# Tuning a minibinder against a STAS-like domain

The target is the STAS-like domain-containing protein from Phenylobacterium glaciei.

Target sequence: MTLAAQMARTVTIDIAKDFSAEPFGRYAAHGPASGEVFRARLERYIRDGSHVLVDIDGVTGLSSSFLDEAFAGLVRHGVLSAADFWNVISIKSERDPSYIDDVEVYVSEAAPN

Starting binder sequence: MTQEERQAKRLSKYKDVFEKHPELVKKFIKKLIDELIEKEGQPDFDVSDVFLYVLSKIKKAEQ

In silico complex, binder last:
Amino acid sequence: MTLAAQMARTVTIDIAKDFSAEPFGRYAAHGPASGEVFRARLERYIRDGSHVLVDIDGVTGLSSSFLDEAFAGLVRHGVLSAADFWNVISIKSERDPSYIDDVEVYVSEAAPN
Amino acid sequence: MTQEERQAKRLSKYKDVFEKHPELVKKFIKKLIDELIEKEGQPDFDVSDVFLYVLSKIKKAEQ
Repeated sequence: MTLAAQMARTVTIDIAKDFSAEPFGRYAAHGPASGEVFRARLERYIRDGSHVLVDIDGVTGLSSSFLDEAFAGLVRHGVLSAADFWNVISIKSERDPSYIDDVEVYVSEAAPN
Repeated sequence: MTQEERQAKRLSKYKDVFEKHPELVKKFIKKLIDELIEKEGQPDFDVSDVFLYVLSKIKKAEQ
């Protein structure tokens, strides 16, 4: 797949604008802006064959349980392998790049080995 | 740097919010914890996530 073709199939999600300005929690029981709810949205795009760029720069105070469930939950639920995760998902976190480090750890820990 | 150390560093950014609004922070922490307990009974949450969420929300409201 060429770079141009890959870019044409990329979906961008700005969490603050497209999902919630105040995401919180792991499970749907915690609320509609939880990691489980966001993961379900990611799953639909991934099944569609899309690459997904997730922009988290619009939110602050982003919880560890949200990130773990939203992203590493994809690996735990068999939607993506840990090896393919960063080939399909990209995260824009320029205000605090350490959130990307958090996600890498969670994805790594979700891998079966 | 561990995830716990990264989380602690994020929380330290809000030290001034807690110092300026200690009773408001305490009130919203209690409110959120009570809501989580009501929803789950024995909720599985990280206390540092609760603090980070509440402090960041109060900081946004100052702006």

All structures and effects described here are predictions from a model, and none has been checked at the bench.

## Round 1: E40S and D49F

The binder's loop residue E40 hydrogen-bonds to target H30, while D49, on helix 3, bonds to target S64 and S65. With both mutated, predicted affinity falls sharply, so the starting design remains the running best. No reliable binding pose emerges. Phenylalanine may crowd the serines, but the two mutations cannot be judged separately.

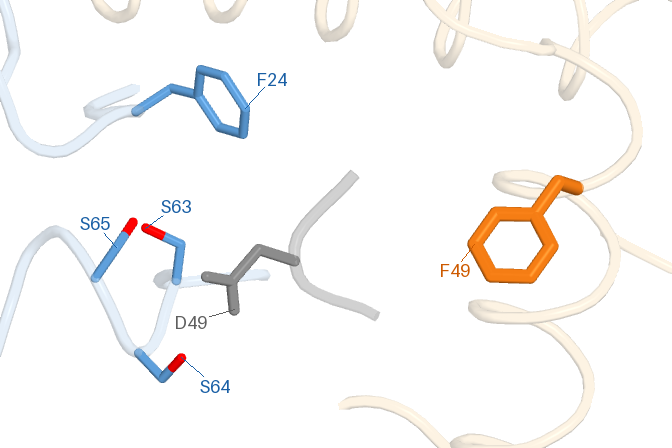
D49F overlaid on the earlier pose near target F24 and S63–S65, with the old side chain gray, the new one orange and target residues blue. The close-ups each come from a single predicted structure, whose polar contacts are dashed; the discussion ignores those that don't recur across predictions.

## Round 2: D49A

Here binder D49 changes alone, giving up the carboxylate that bonds to target S64 and S65. This is expected to reduce affinity greatly, and the mutation is dropped. The binder has no dependable placement, suggesting that the starting design relies on those hydrogen bonds.

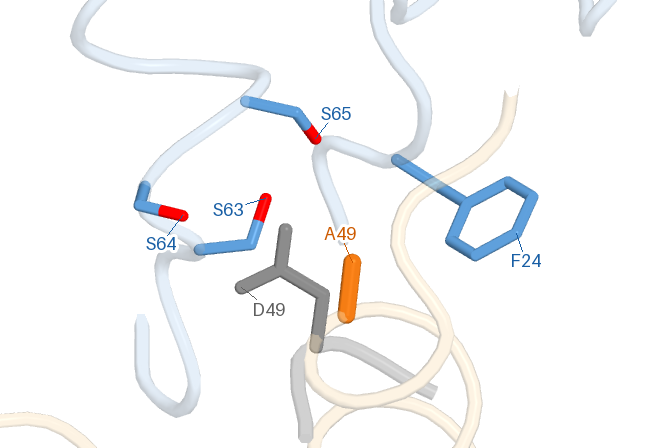
D49A beside target F24 and S63–S65.

## Round 3: Y14H

Y14, on binder helix 1, only grazes target T60 and G61. Predicted affinity increases with histidine, and Y14H joins the running best.

H14 itself just brushes T60, but the pose shifts. Binder Q7 gains hydrogen bonds to target S64 and the L62 backbone, and binder F45 meets target F24, while some contacts with target H30 and S64 disappear. The benefit probably comes from this reseating.

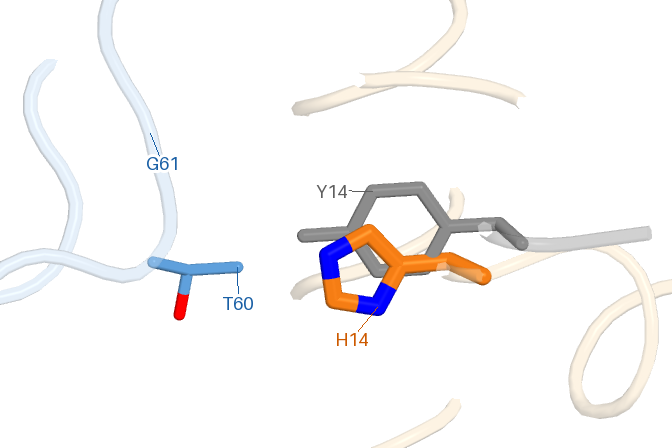
Y14H near target T60 and G61.

## Round 4: S48E

S48, on binder helix 3, rests against target S63 and bonds to the S64 backbone. Predicted affinity decreases with glutamate, so serine stays. E48 keeps both contacts and adds a bond to the S64 side chain, but binder D49 and S56 lose bonds to target S65 and E22, respectively. Fitting the longer side chain may cost more than the new contacts return.

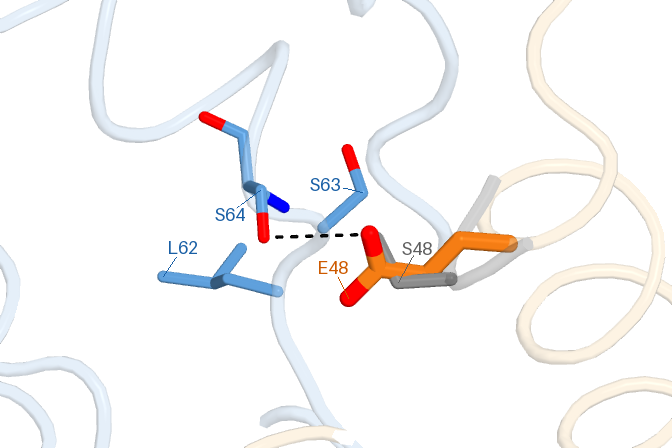
S48E against target L62, S63 and S64.

## Round 5: K59N

Binder K59, late in helix 3, makes glancing contact with target T60. Predicted affinity is essentially unchanged, and the running best keeps lysine. N59 has no consistent target partner, so the original contact likely contributes little.

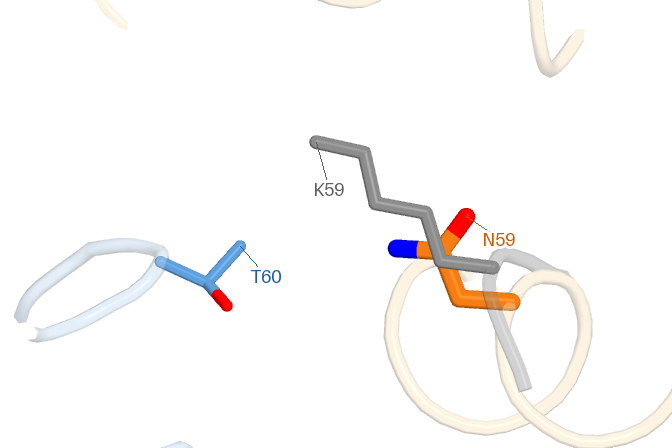
K59N near target T60.

## Round 6: E40L

In the current pose, the binder's loop residue E40 only skims target A29. Leucine is expected to reduce affinity severely and is not kept. No trustworthy pose is found. So faint a contact cannot explain the loss; a hydrophobic side chain may disturb the loop's conformation.

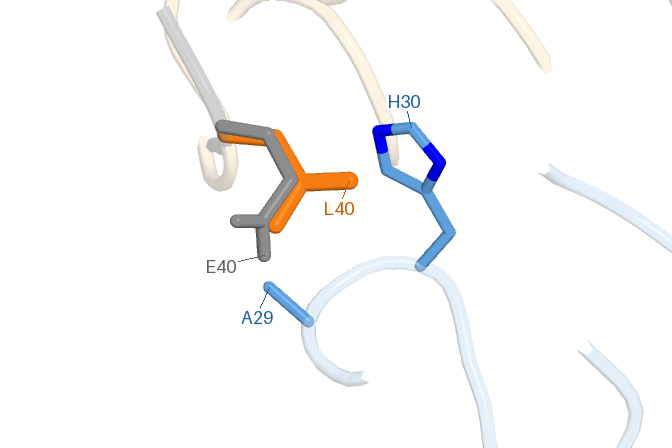
E40L near target A29 and H30.

## Round 7: K59V

Binder K59, at the fringe of target T60, now becomes valine. Predicted affinity falls, and lysine again stays. V59 still grazes T60 and the binder's loop gains contacts, but Q7 and S56 lose bonds to target L62 and E22, respectively. Since asparagine is tolerated, valine's branched, nonpolar shape is a likelier cause than the missing charge.

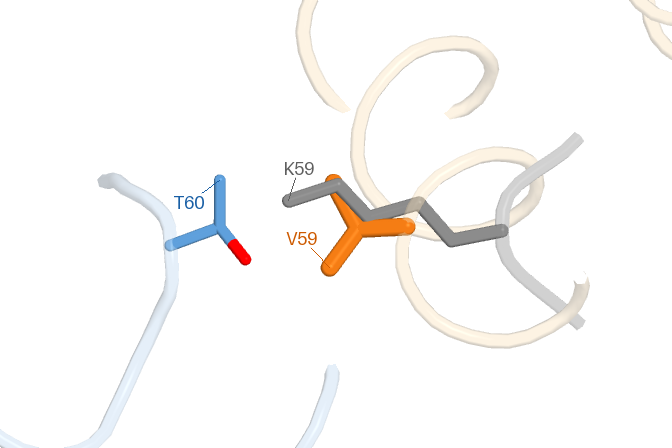
K59V beside target T60.

## Round 8: Q7I and H14F

On binder helix 1, Q7 hydrogen-bonds to target S64 and the L62 backbone, and H14 lightly touches target T60. The pair is expected to reduce affinity and is set aside. F14 sits more firmly on T60, but I7 only brushes S64. Losing glutamine's bonds is a plausible cause, though neither mutation is tested alone.

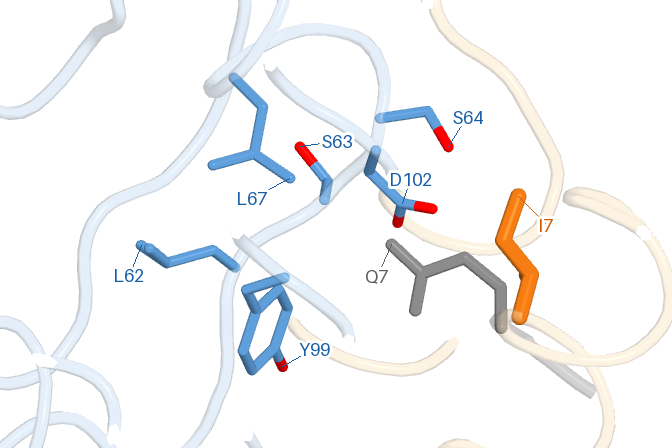
Q7I among target L62, S63, S64, L67, Y99 and D102.

## Round 9: L36Q

L36, on binder helix 2, leans against target F24. Predicted affinity rises, and L36Q is carried forward. Q36 lies against target H30 and hydrogen-bonds to its backbone. With a backbone partner in reach, an amide seems to serve this position better than a purely hydrophobic group.

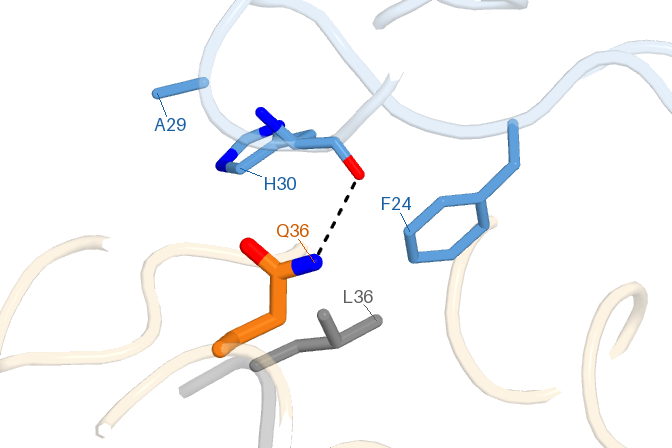
L36Q with target F24, A29 and H30.

## Round 10: Q3K and D49A

Binder Q3, early in helix 1, contacts target D102 and Y106. Binder D49 now touches target F24 and bonds to G25, S63 and S65. Together the mutations are expected to enhance affinity, and both enter the running best.

K3 stretches across target D102, V105 and Y106 and forms a salt bridge with E109, a good match for this acidic helix. A49 keeps only the F24 contact, while binder D46 settles against target S65. D49A alone is very costly in round 2, so K3 or the intervening changes probably compensate; alanine itself is not shown to help.

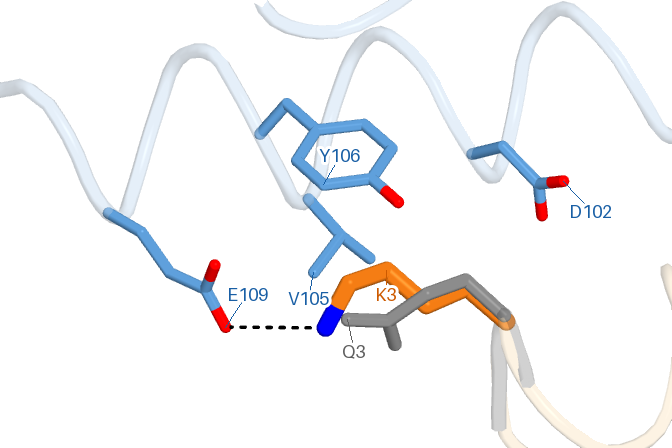
Q3K along target D102, V105, Y106 and E109.

## Round 11: K3W and D46T

Binder K3 holds the salt bridge to target E109, and D46, in the binder's loop, hydrogen-bonds to target S65. Predicted affinity decreases steeply, and neither mutation is retained. The complex has no well-defined arrangement. Removing charged contacts at two separate sites could explain this, although either mutation might dominate.

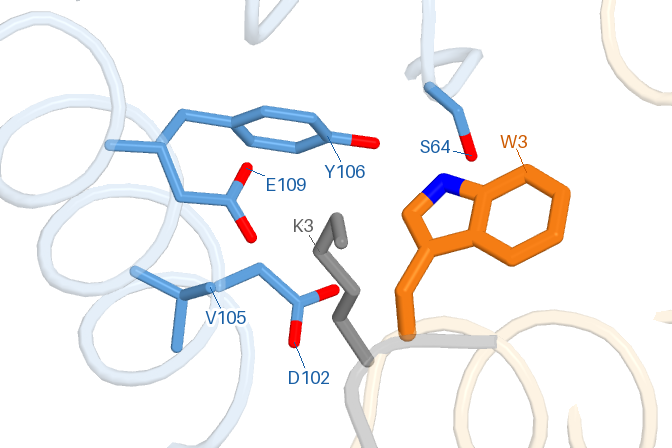
K3W overlaid on the earlier pose near target S64, D102, V105, Y106 and E109.

## Round 12: E40G and S56N

Binder E40 now has no lasting target contact, while S56, on helix 3, hydrogen-bonds to target E22. Predicted affinity increases, making this the running best.

N56 stays against E22 and bonds to target T60, and G40 remains uninvolved. Asparagine's extra reach may help, or glycine may let the loop relax in a way leucine does not. The paired result cannot separate these ideas.

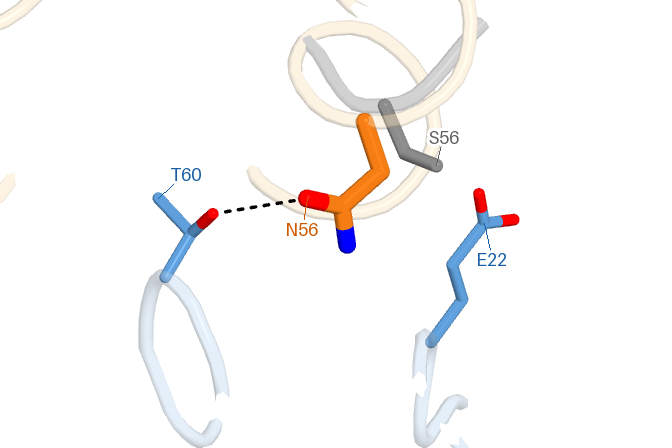
S56N with target E22 and T60.

## Round 13: R10K and Q42R

R10, on binder helix 1, forms salt bridges with target D96 and D102, bonds to S98 and lies against Y99. In the binder's loop, the Q42 backbone bonds to target H30. Predicted affinity falls a long way, and the pair is discarded.

K10 loses D96 and the bond to the S98 backbone, and R42 scarcely reaches H30. Lysine probably cannot span as many partners as arginine's broad guanidinium group, though Q42R may share the blame.

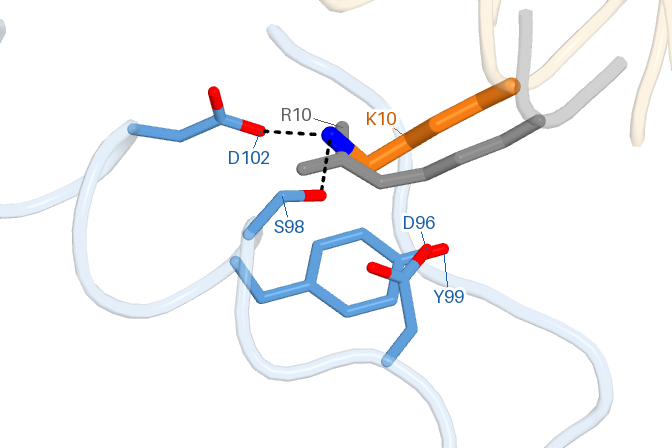
R10K among target D96, S98, Y99 and D102.

## Round 14: K3N and D44H

Binder K3 pairs with target E109, while the binder's loop residue D44 touches target G25 and bonds to R26, H30 and S65. These mutations are expected to reduce affinity substantially, so the running best stands. N3 stays on the target helix without the salt bridge, H44 has no stable contact, and binder D46 loses its bonds to S65. Both the disrupted loop and the lost lysine charge may contribute.

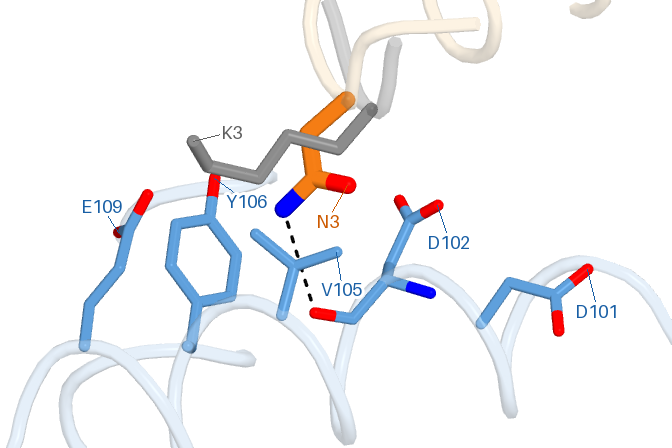
K3N beside target D101, D102, V105, Y106 and E109.

## Round 15: N56R

Binder N56 touches target E22 and bonds to T60. Predicted affinity holds about level with arginine, and asparagine is retained. R56 bonds to the backbones of target P23 and G61, but binder K57 loses its salt bridge to E22 and binder D46 loses a bond to target S65. The gains and losses appear to cancel.

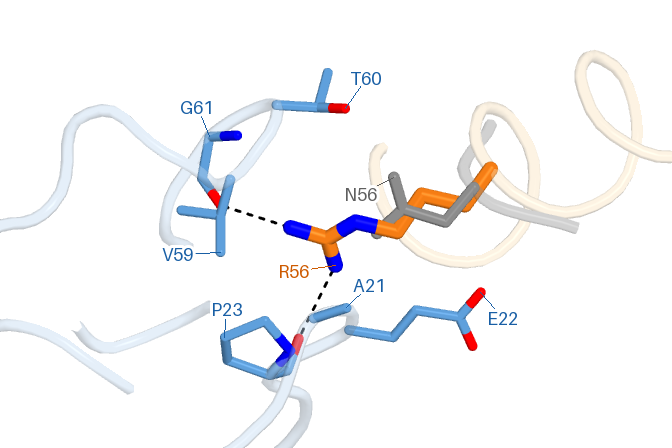
N56R near target A21–P23 and V59–G61.

## Round 16: S48I

Binder S48 still sits against target S63 and bonds to the S64 backbone. With isoleucine, predicted affinity decreases drastically, and serine is kept. No convincing pose results. Isoleucine has no hydroxyl and probably adds too much bulk this close to the target backbone.

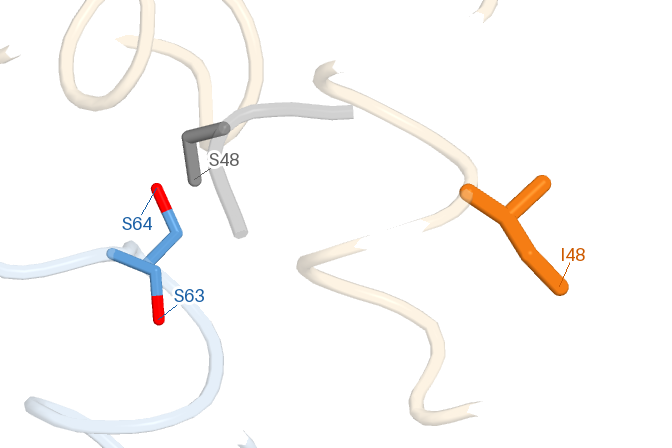
S48I overlaid on the earlier pose beside target S63 and S64.

## Round 17: S48R

The same binder serine, next to target S63 and S64, becomes a long, positively charged arginine. Predicted affinity falls heavily, leaving the running best unchanged. Again the binder cannot be placed reliably. Acidic, hydrophobic and basic replacements all lose ground, which points to size as the shared problem.

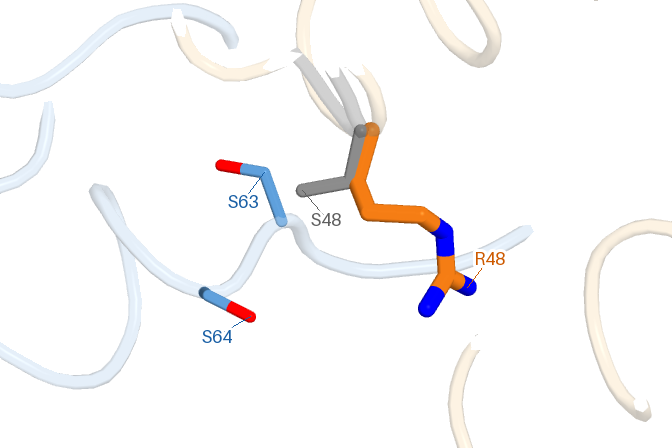
S48R next to target S63 and S64.

## Round 18: D46N

In the binder's loop, D46 bonds to the backbones of target S64 and S65 and to the S65 side chain. Its neutral counterpart is expected to reduce affinity greatly and is not adopted.

N46 makes no persistent contact, and even the distant binder K3 loses its salt bridge to target E109. S64 and S65 begin a target helix, where exposed backbone NH groups typically favor a carboxylate, so matching aspartate's shape is probably not enough.

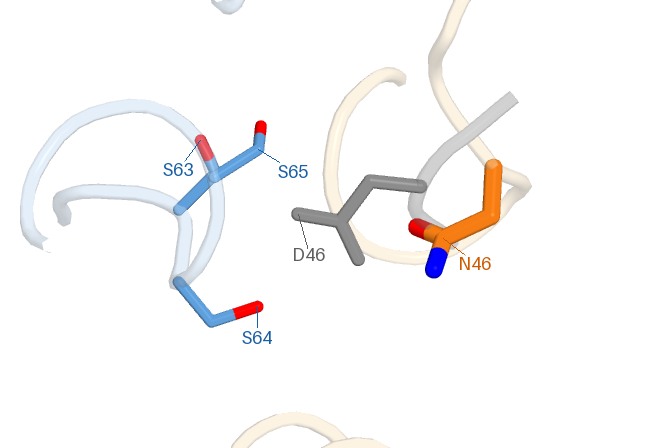
D46N near target S63, S64 and S65.

## Round 19: R10M

Binder R10, which engages target D96, S98, Y99 and D102, changes alone this time. Predicted affinity decreases sharply, so arginine stays. The variant has no credible pose. Methionine offers length without charge or hydrogen-bond donors, suggesting that arginine's polar network is what counts.

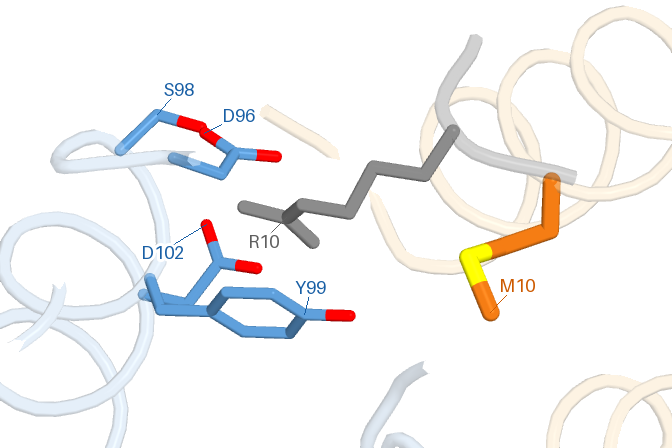
R10M overlaid on the earlier pose among target D96, S98, Y99 and D102.

## The overall best design

The best design comes from round 12 and carries Q3K, Y14H, L36Q, E40G, D49A and S56N. Its predicted affinity is far above that of the starting binder, and its interface is modelled with confidence.

Final binder sequence: MTKEERQAKRLSKHKDVFEKHPELVKKFIKKLIDEQIEKGGQPDFDVSAVFLYVLNKIKKAEQ

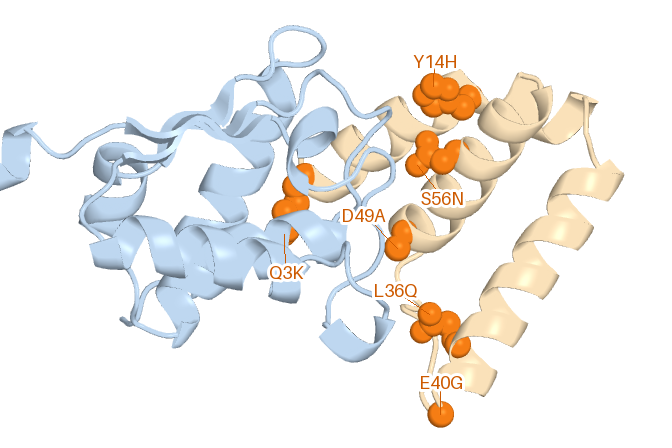
The whole final complex, with the target pale blue, the binder pale orange and side chains that differ from the start as orange spheres.

## What this target wants from a binder

On binder helix 1, the predictions favor positive charge facing the target's acidic patch: arginine at 10 for target D96 and D102, supported by R6, and lysine at 3 for target E109. Glutamine at 7 supplies hydrogen bonds to target L62 and S64.

Around target S63–S65, they favor short polar side chains, namely aspartate at binder position 46, serine at 48 and probably aspartate at 44. Binder L32, A49 and Y53 give target F24 a nonpolar surface, and binder L52 covers target G61–S63, though of these only position 49 is varied. Toward the edges, glutamine at binder position 36 suits the target H30 backbone, asparagine or arginine works at 56, and binder K57 pairs with target E22. Histidine is preferred to tyrosine at binder position 14, apparently through its effect on the pose.

The binder changes to avoid, by these predictions, are removing the charge at 10 or 46, enlarging 48, and placing leucine at 40 or valine at 59. Aspartate at 49 looks dispensable only when the rest of the interface can make up for it.